# Substitutions in a nanobody against a bacterial CHC2 zinc finger protein

A phenylalanine, set in a helix right beside an arginine, is the landmark of this site on a bacterial CHC2 zinc finger domain-containing protein. The binder was a 116-residue nanobody. Every structure and every effect on binding below was computed, and none was measured.

Target sequence: MARIPDSEIERLRVEVSLARLVEASGVKLVQRGAEMVGACPFHADDTPSLSVSVAKNLFRCFGCDAGGGPIDWMMKREGVSFRHAVELLR

Starting nanobody: EVKLVESGGGLVQPGGSLRLSCAASGSISIPYLEGWYRQTPGKQRDLVADIEGNGSTDYGDSVKGRFTISRDNTKNTVYLQMNSLKPEDTAVYYCYGIYFMARQYWGQGTQVTVSS

Co-folded model of the target and the binder:
Amino acid sequence: MARIPDSEIERLRVEVSLARLVEASGVKLVQRGAEMVGACPFHADDTPSLSVSVAKNLFRCFGCDAGGGPIDWMMKREGVSFRHAVELLR
Amino acid sequence: EVKLVESGGGLVQPGGSLRLSCAASGSISIPYLEGWYRQTPGKQRDLVADIEGNGSTDYGDSVKGRFTISRDNTKNTVYLQMNSLKPEDTAVYYCYGIYFMARQYWGQGTQVTVSS
Repeated sequence: MARIPDSEIERLRVEVSLARLVEASGVKLVQRGAEMVGACPFHADDTPSLSVSVAKNLFRCFGCDAGGGPIDWMMKREGVSFRHAVELLR
Repeated sequence: EVKLVESGGGLVQPGGSLRLSCAASGSISIPYLEGWYRQTPGKQRDLVADIEGNGSTDYGDSVKGRFTISRDNTKNTVYLQMNSLKPEDTAVYYCYGIYFMARQYWGQGTQVTVSS
């Protein structure tokens, strides 16, 4: 089974809306200036520490150091490999 | 700069065993080590084995039942136990990991040669 082409990886990074994935996984996002914020699902947190940039299509948690794009989100949220996350996002 | 370093390769007879190890070296955030690919001259890198965050494993058809992948999260090290080796397993074996932005990182490769 050959490696996934770089062009497909870049397409997913750009075309898959991270904010939609984050909300679909049960995280409520609220607009706060240029970014959207919510509770990070990757650690116990009473305050909203997850930040999502729609313009950059990236997330970062300031409480637990999680971050990345849509593929990173799927890998961490679903506990799946890179190959499996790509399949889920196709 | 993050560097993935494979070890454990070498020359072995058919039917023999080798255990490959891979660790990240460098001074900064270490990629999550996910698995192994291999490459023979003139061909693409093909999946040998990977291990998912949930613990599930996946193998290439030609190695299933003979190879076992494992990960030691406390050392951030991934292993490949290769048993019942065949000449067809001769290749350069590459460790691979994933970092921020789903960026793939590859080791320099370790040669495995299975020859009578």

Numbering runs sequentially along each chain and follows no antibody scheme. In the starting model, CDR3 lay against the target's F82, M75 and the G67/G68 strand, while CDR2 met the target's G79 to H84 stretch. Each step was built on the current lead and compared with it.

## Step 1: A102Y

It seemed from the prediction that A102Y left affinity for the target lower. The CDR3 alanine had rested against the target's I71 and F82, with its backbone hydrogen-bonded to R13 and D72. With tyrosine there, the binder could not be placed reliably, suggesting too little room for a ring. The starting design remained the current lead.

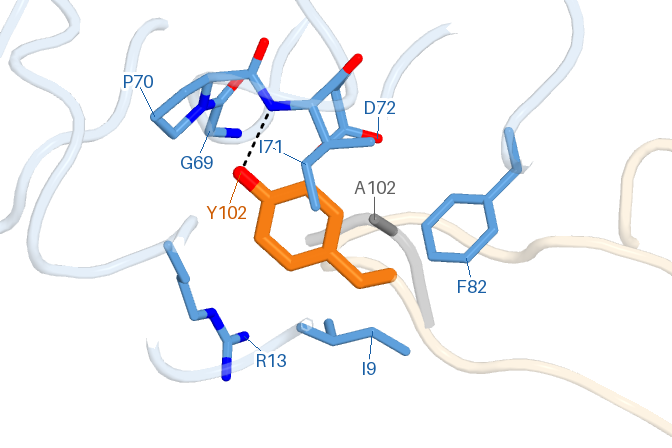
A102Y near the target's R13, I71, D72 and F82, with the old side chain gray, the new one orange and target residues blue. Each close-up shows one of several predicted models, with close polar atoms joined by dashes; the text goes by what most predictions agree on, which may be fewer bonds.

## Step 2: E52R/Y96L

Carrying E52R/Y96L, the binder was predicted to attach less firmly, and the pair was dropped. E52 in CDR2 had hydrogen-bonded to the target's H84 and the backbone of S81, whereas Y96 in CDR3 had no consistent contact. The variant's pose was uncertain. Arginine probably could not replace glutamate as a hydrogen-bond acceptor, though Y96L may have contributed.

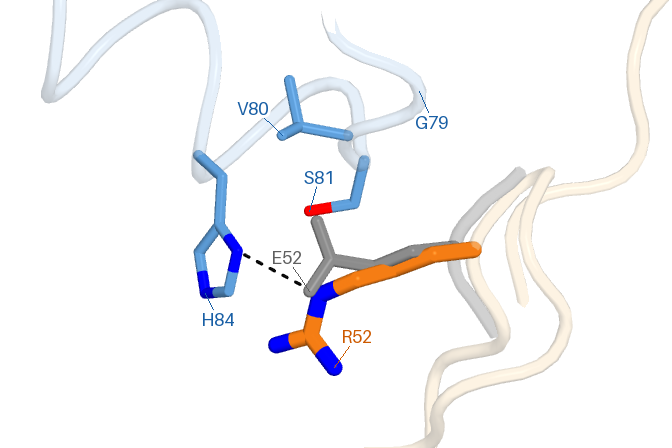
E52R with the target's G79, V80, S81 and H84.

## Step 3: G53S/Y59F/I98V

In the G53S/Y59F/I98V variant, the modelled hold on the target was stronger, making it the current lead. In CDR2, S53 hydrogen-bonded to the target's G79 backbone, replacing the glycine's backbone-to-backbone bond, and position 59 stayed out of the interface. V98 in CDR3 kept the isoleucine's hydrophobic contacts with the target's M75 and F82.

The binder's D50 and E52 also gained hydrogen bonds to the target's S81. A better-seated CDR2 could explain the gain, but no single substitution could be credited.

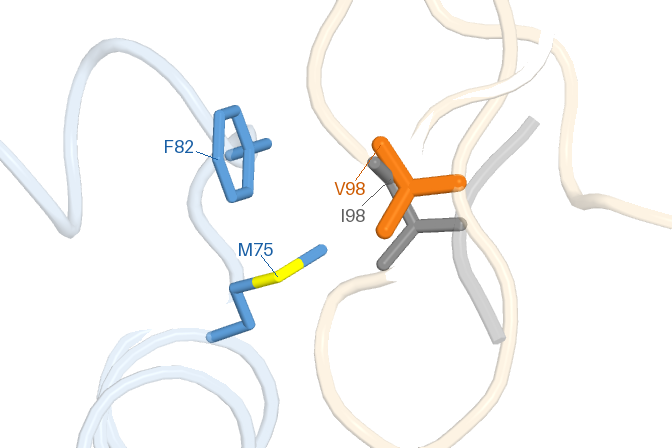
I98V with the target's M75 and F82.

## Step 4: E34T/D58P

For E34T/D58P, predicted binding was higher, and both were carried forward. E34 in CDR1 had touched the target's S81 and F82 and bonded to the F82 backbone, while T34 made no lasting contact. In CDR2, D58 gave up a salt bridge to the target's R83, and the proline lay against M1.

The pose shifted as well. The binder's L47 lost the target's M1 and R83, and its Q44 lost A2, but its Y32 now hydrogen-bonded to D72 and leaned on M75. The new seating apparently outweighed the lost bonds.

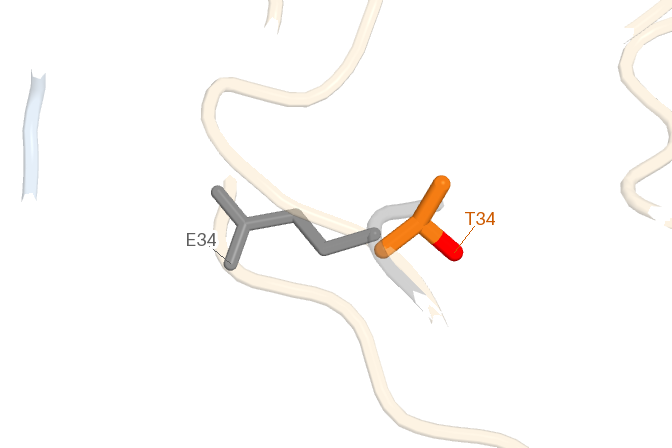
E34T, with the old binder laid onto the new pose and no target residue close enough to draw.

## Step 5: M101L/A102G

With M101L/A102G swapped in, the design ended up a much weaker binder in the prediction and was set aside. M101 in CDR3 had touched the target's L58 and made backbone hydrogen bonds to R13 and D72, while A102 sat against R13. No dependable pose emerged. Branching at 101 or extra flexibility at 102 may have unsettled the loop tip.

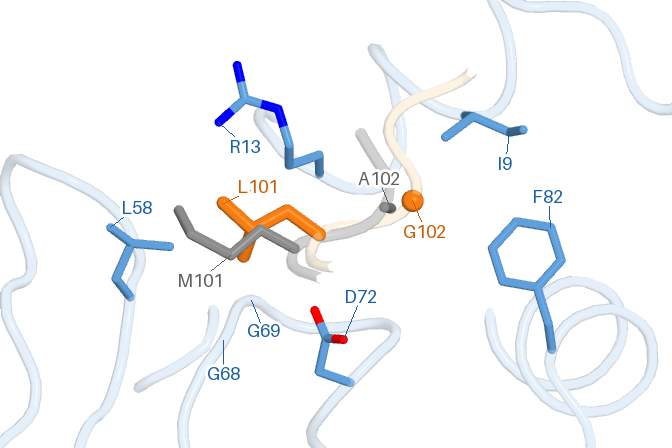
M101L/A102G with the target's I9, R13, L58, D72 and F82.

## Step 6: N54F/A102Y/Q104H

N54F/A102Y/Q104H appeared to leave computed affinity far lower, so the current lead stood. N54 in CDR2 had only grazed the target's S81. In CDR3, A102 had met R13, and Q104 had bonded to the D6 backbone and touched I9. The variant had no trustworthy placement. A102Y had been unfavorable alone in the earlier pose, making it a suspect, though the other two were not cleared.

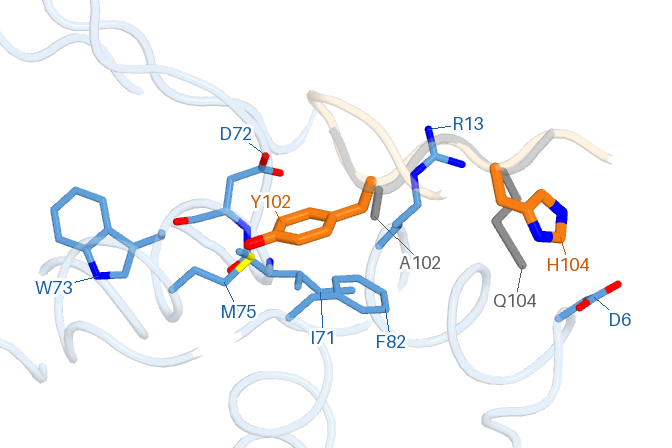
Q104H and A102Y laid onto the earlier design's pose, near the target's D6, R13, D72 and F82.

## Step 7: Y32W

Carrying Y32W, the binder was expected to attach far less firmly, and the tyrosine was kept. This CDR1 residue had hydrogen-bonded to the target's D72 while lying against M75 and F82. With tryptophan, the binding geometry became uncertain. Tyrosine offers a hydroxyl to the carboxylate and a ring to the hydrophobic neighbors, and the larger indole probably could not do both in that space.

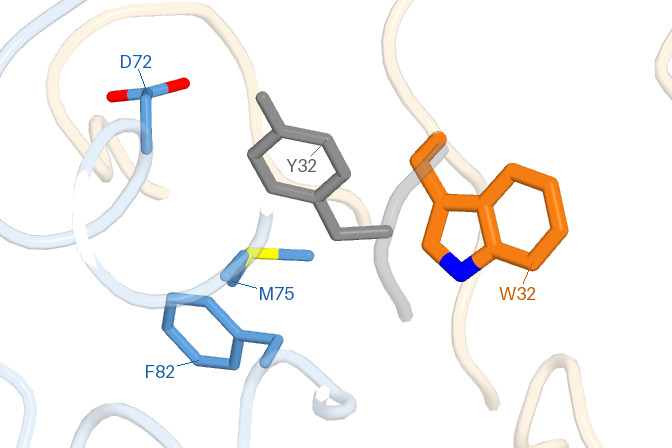
Y32W laid onto the earlier design's pose, with the target's D72, M75 and F82.

## Step 8: M101E

In the M101E variant, the predicted hold was stronger, and it became the current lead. The CDR3 glutamate kept the contact with the target's L58 and the backbone bond to D72, added contact with G68, and lost the backbone bond to R13. Like methionine, glutamate has an unbranched stem, which may suit this surface. No salt bridge appeared, and the contacts only partly explained the gain.

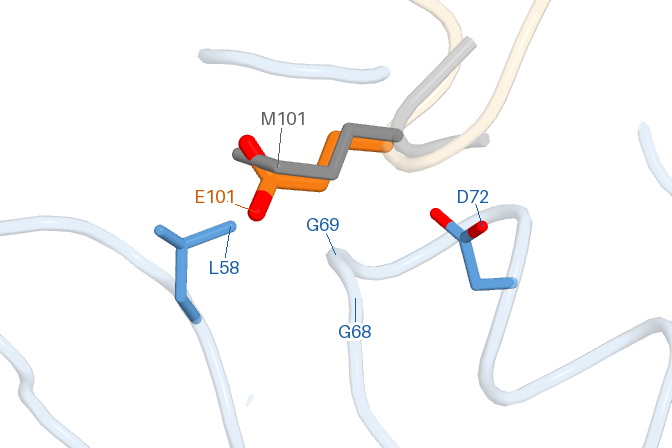
M101E with the target's L58, G68, G69 and D72.

## Step 9: Y96L/A102W

For Y96L/A102W, computed binding was much lower, and neither was retained. Of these CDR3 residues, Y96 had been off the interface and A102 had rested on the target's R13. The variant could not be docked with confidence. Crowding by tryptophan would fit the tyrosine result at 102, although Y96L had also featured in the predicted loss at step 2.

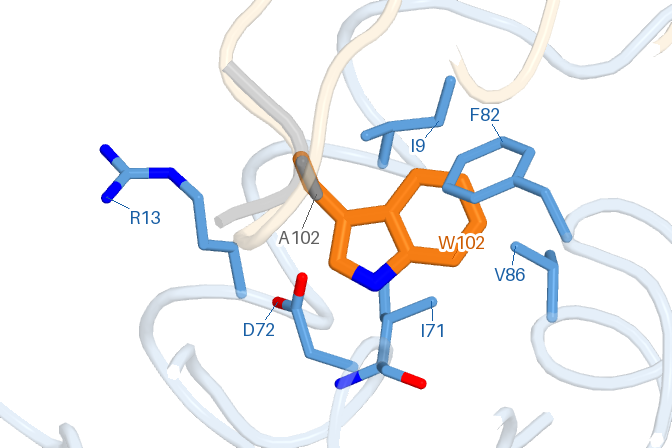
A102W laid onto the earlier design's pose, near the target's I9, R13, I71 and F82.

## Step 10: L33F/Y96F/F100L

Swapping in L33F/Y96F/F100L gave a far weaker predicted binder, leaving the current lead in place. Position 33 in CDR1 still touched the target's F82, as A102 now did too, and position 96 remained out of contact. The clearest change was in CDR3, where F100 had covered the target's G67 and G68 but leucine only brushed them and D72. Glycines expose flat backbone that a ring covers well, so losing the ring plausibly contributed.

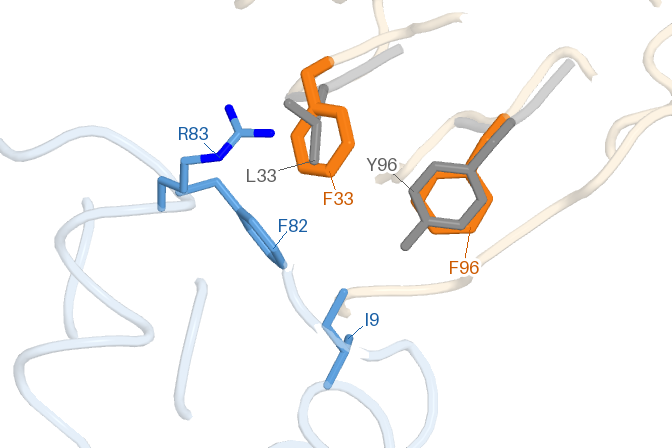
L33F and Y96F with the target's I9, F82 and R83.

## Step 11: F59D/A102S

It seemed that F59D/A102S left modelled affinity far higher, and the variant took over as the current lead. F59 in CDR2 had hardly reached the target's M1, whereas D59 bonded to the M1 backbone through both its own backbone and its side chain. S102 stayed against the target's R13, much as alanine had.

The binder's L33 also gained the target's I4 and its D61 made a backbone bond to R3, while its Q104 lost I9. Anchoring the target's N-terminus looked the likelier cause, but the two substitutions came together.

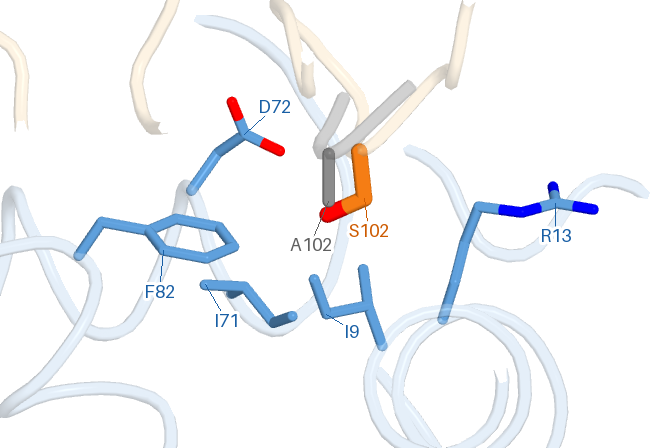
A102S with the target's I9, R13, I71, D72 and F82.

## Step 12: S56D/Y96F/F100Y

Carrying S56D/Y96F/F100Y, the binder was modelled as attaching much less firmly, and the set was discarded. In CDR2, S56 had made a backbone bond to the target's R83, which aspartate only skimmed despite its opposite charge. F96 lost a faint contact with the target's I4, and the binder's L47 came away from I4 and P5. Y100 still covered the target's G67 and G68 and added hydrogen bonds to their backbone, which evidently did not rescue the combination.

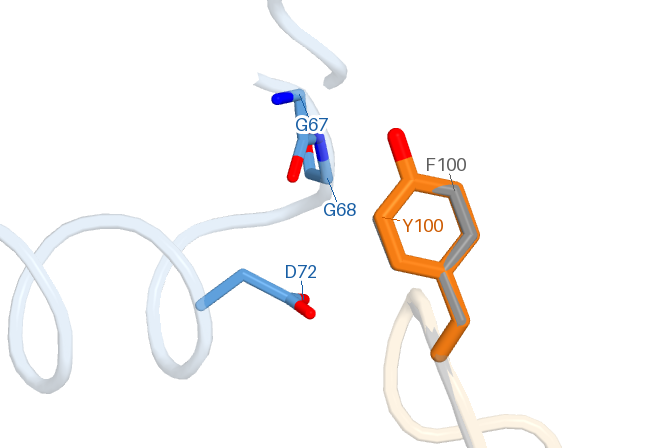
F100Y with the target's G67, G68 and D72.

## Step 13: D59S/V98R/S102R

In the D59S/V98R/S102R variant, the computed hold was far weaker, so nothing was carried forward. D59 had bonded to the target's M1, V98 had nestled against I9 and F82, and S102 had touched R13. No reliable complex was obtained. One arginine at a hydrophobic contact and another beside the target's own arginine were both plausible liabilities, as was losing the aspartate.

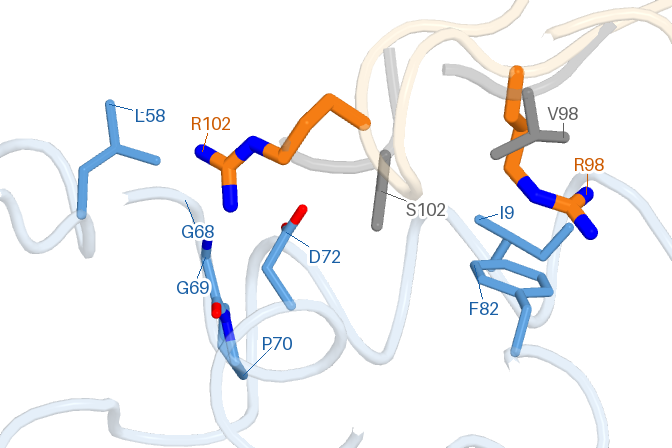
S102R and V98R laid onto the earlier design's pose, near the target's I9, L58, D72 and F82.

## Step 14: D59M

For D59M, predicted binding was lower, and the aspartate stayed. Methionine lost the hydrogen bonds to the target's M1 and only glanced off R3. The binder's L47 also lost the target's P5, E52 its bond to the F82 backbone, and D61 its bond to R3. New contacts from S56 to the target's R83 and from P58 to M1 did not compensate. This lone substitution supported a real role for D59 in the model.

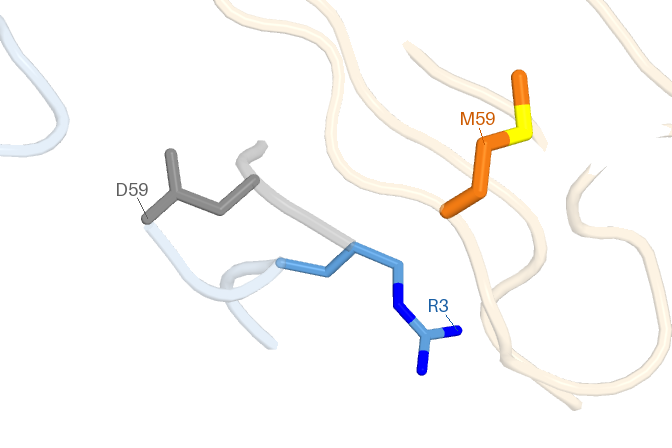
D59M, with the old binder laid onto the new pose and the target's R3 drawn.

## Step 15: P58L/Y96V

With P58L/Y96V swapped in, the design was predicted to bind about as well as the current lead, which was kept. Leucine in CDR2 met the same target residues as proline: A2, R3 and R83. V96 lost the marginal touch on the target's I4, and the binder's D61 lost its bond to R3. Neither contact appeared essential, nor did the proline ring.

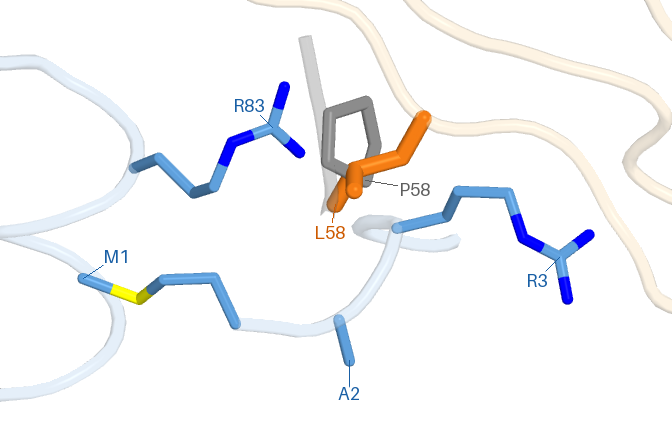
P58L with the target's M1, A2, R3 and R83.

## Step 16: D59Y/E101G

D59Y/E101G appeared to leave predicted affinity much lower and was not adopted. Tyrosine removed the carboxylate that had bonded to the target's M1, and glycine removed the side chain lying against its L58 and G68. The resulting pose was unreliable. Two separate footholds were probably disturbed at once.

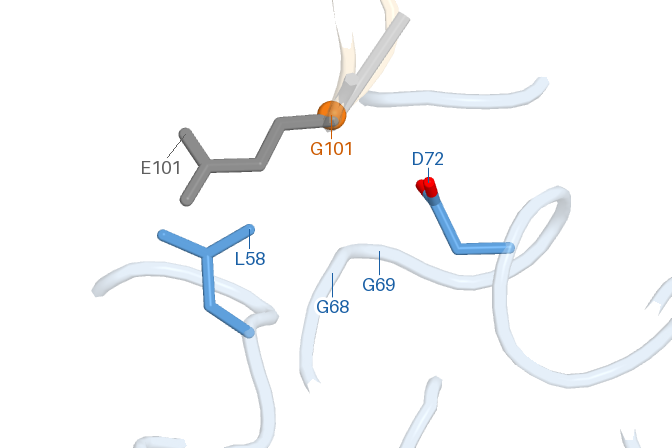
E101G laid onto the earlier design's pose, with the target's L58, G68, G69 and D72.

## Step 17: D59E/S102R

Carrying D59E/S102R, the binder was expected to attach far less firmly, and the current lead held. D59 had bonded to the target's M1 and S102 had sat against R13, but the variant could not be positioned with any certainty. Glutamate kept the charge with a longer reach, while arginine brought bulk and positive charge next to R13. Either could have been responsible.

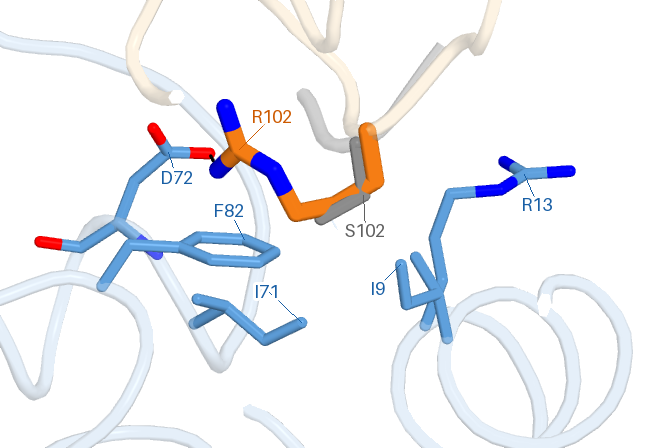
S102R with the target's I9, R13, I71, D72 and F82.

## The resulting design

The best design overall came from step 11 and carried E34T/G53S/D58P/Y59D/I98V/M101E/A102S relative to the start. It had a confidently modelled interface and was predicted to bind far better than the starting nanobody.

Final sequence: EVKLVESGGGLVQPGGSLRLSCAASGSISIPYLTGWYRQTPGKQRDLVADIESNGSTPDGDSVKGRFTISRDNTKNTVYLQMNSLKPEDTAVYYCYGVYFESRQYWGQGTQVTVSS

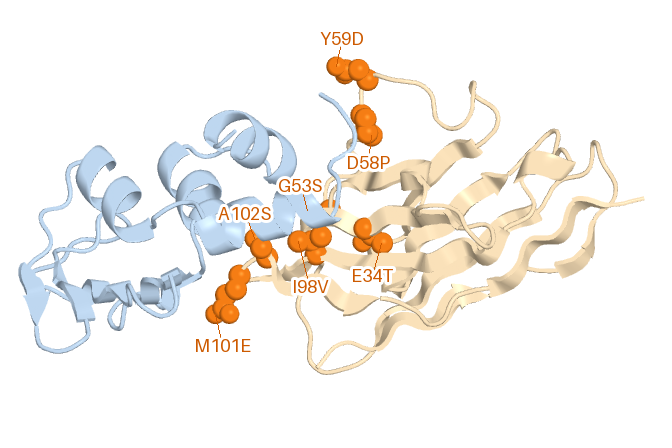
The whole final complex, with the target pale blue, the binder pale orange and side chains that differ from the start as orange spheres.

## What this target wants from a binder

The predictions favored hydrophobic cover for the target's F82, supplied by the binder's Y32, L33 and V98, with tyrosine at 32 also bonding to D72. In CDR3, they favored phenylalanine at 100 over the target's G67 and G68, glutamate at 101 against its L58, and a small alanine or serine at 102 beside its R13.

In CDR2, the favored design paired the acidic D50 and E52 with the target's R83 and used aspartate at 59 to hold the M1 backbone. Position 58 accepted proline or leucine. The binder's L47 lay along the target's R3 to P5, and its Y37, Q104 and W106 gathered around D6, though none of these four was tested alone.

The clearest things to avoid, going by the predictions, were tryptophan at 32, methionine at 59 and tyrosine at 102. Other large residues or glycine at 102, arginine at 52 or 98, leucine or glycine at 101, and replacements for F100 looked unfavorable only in combinations, so those warnings are less certain.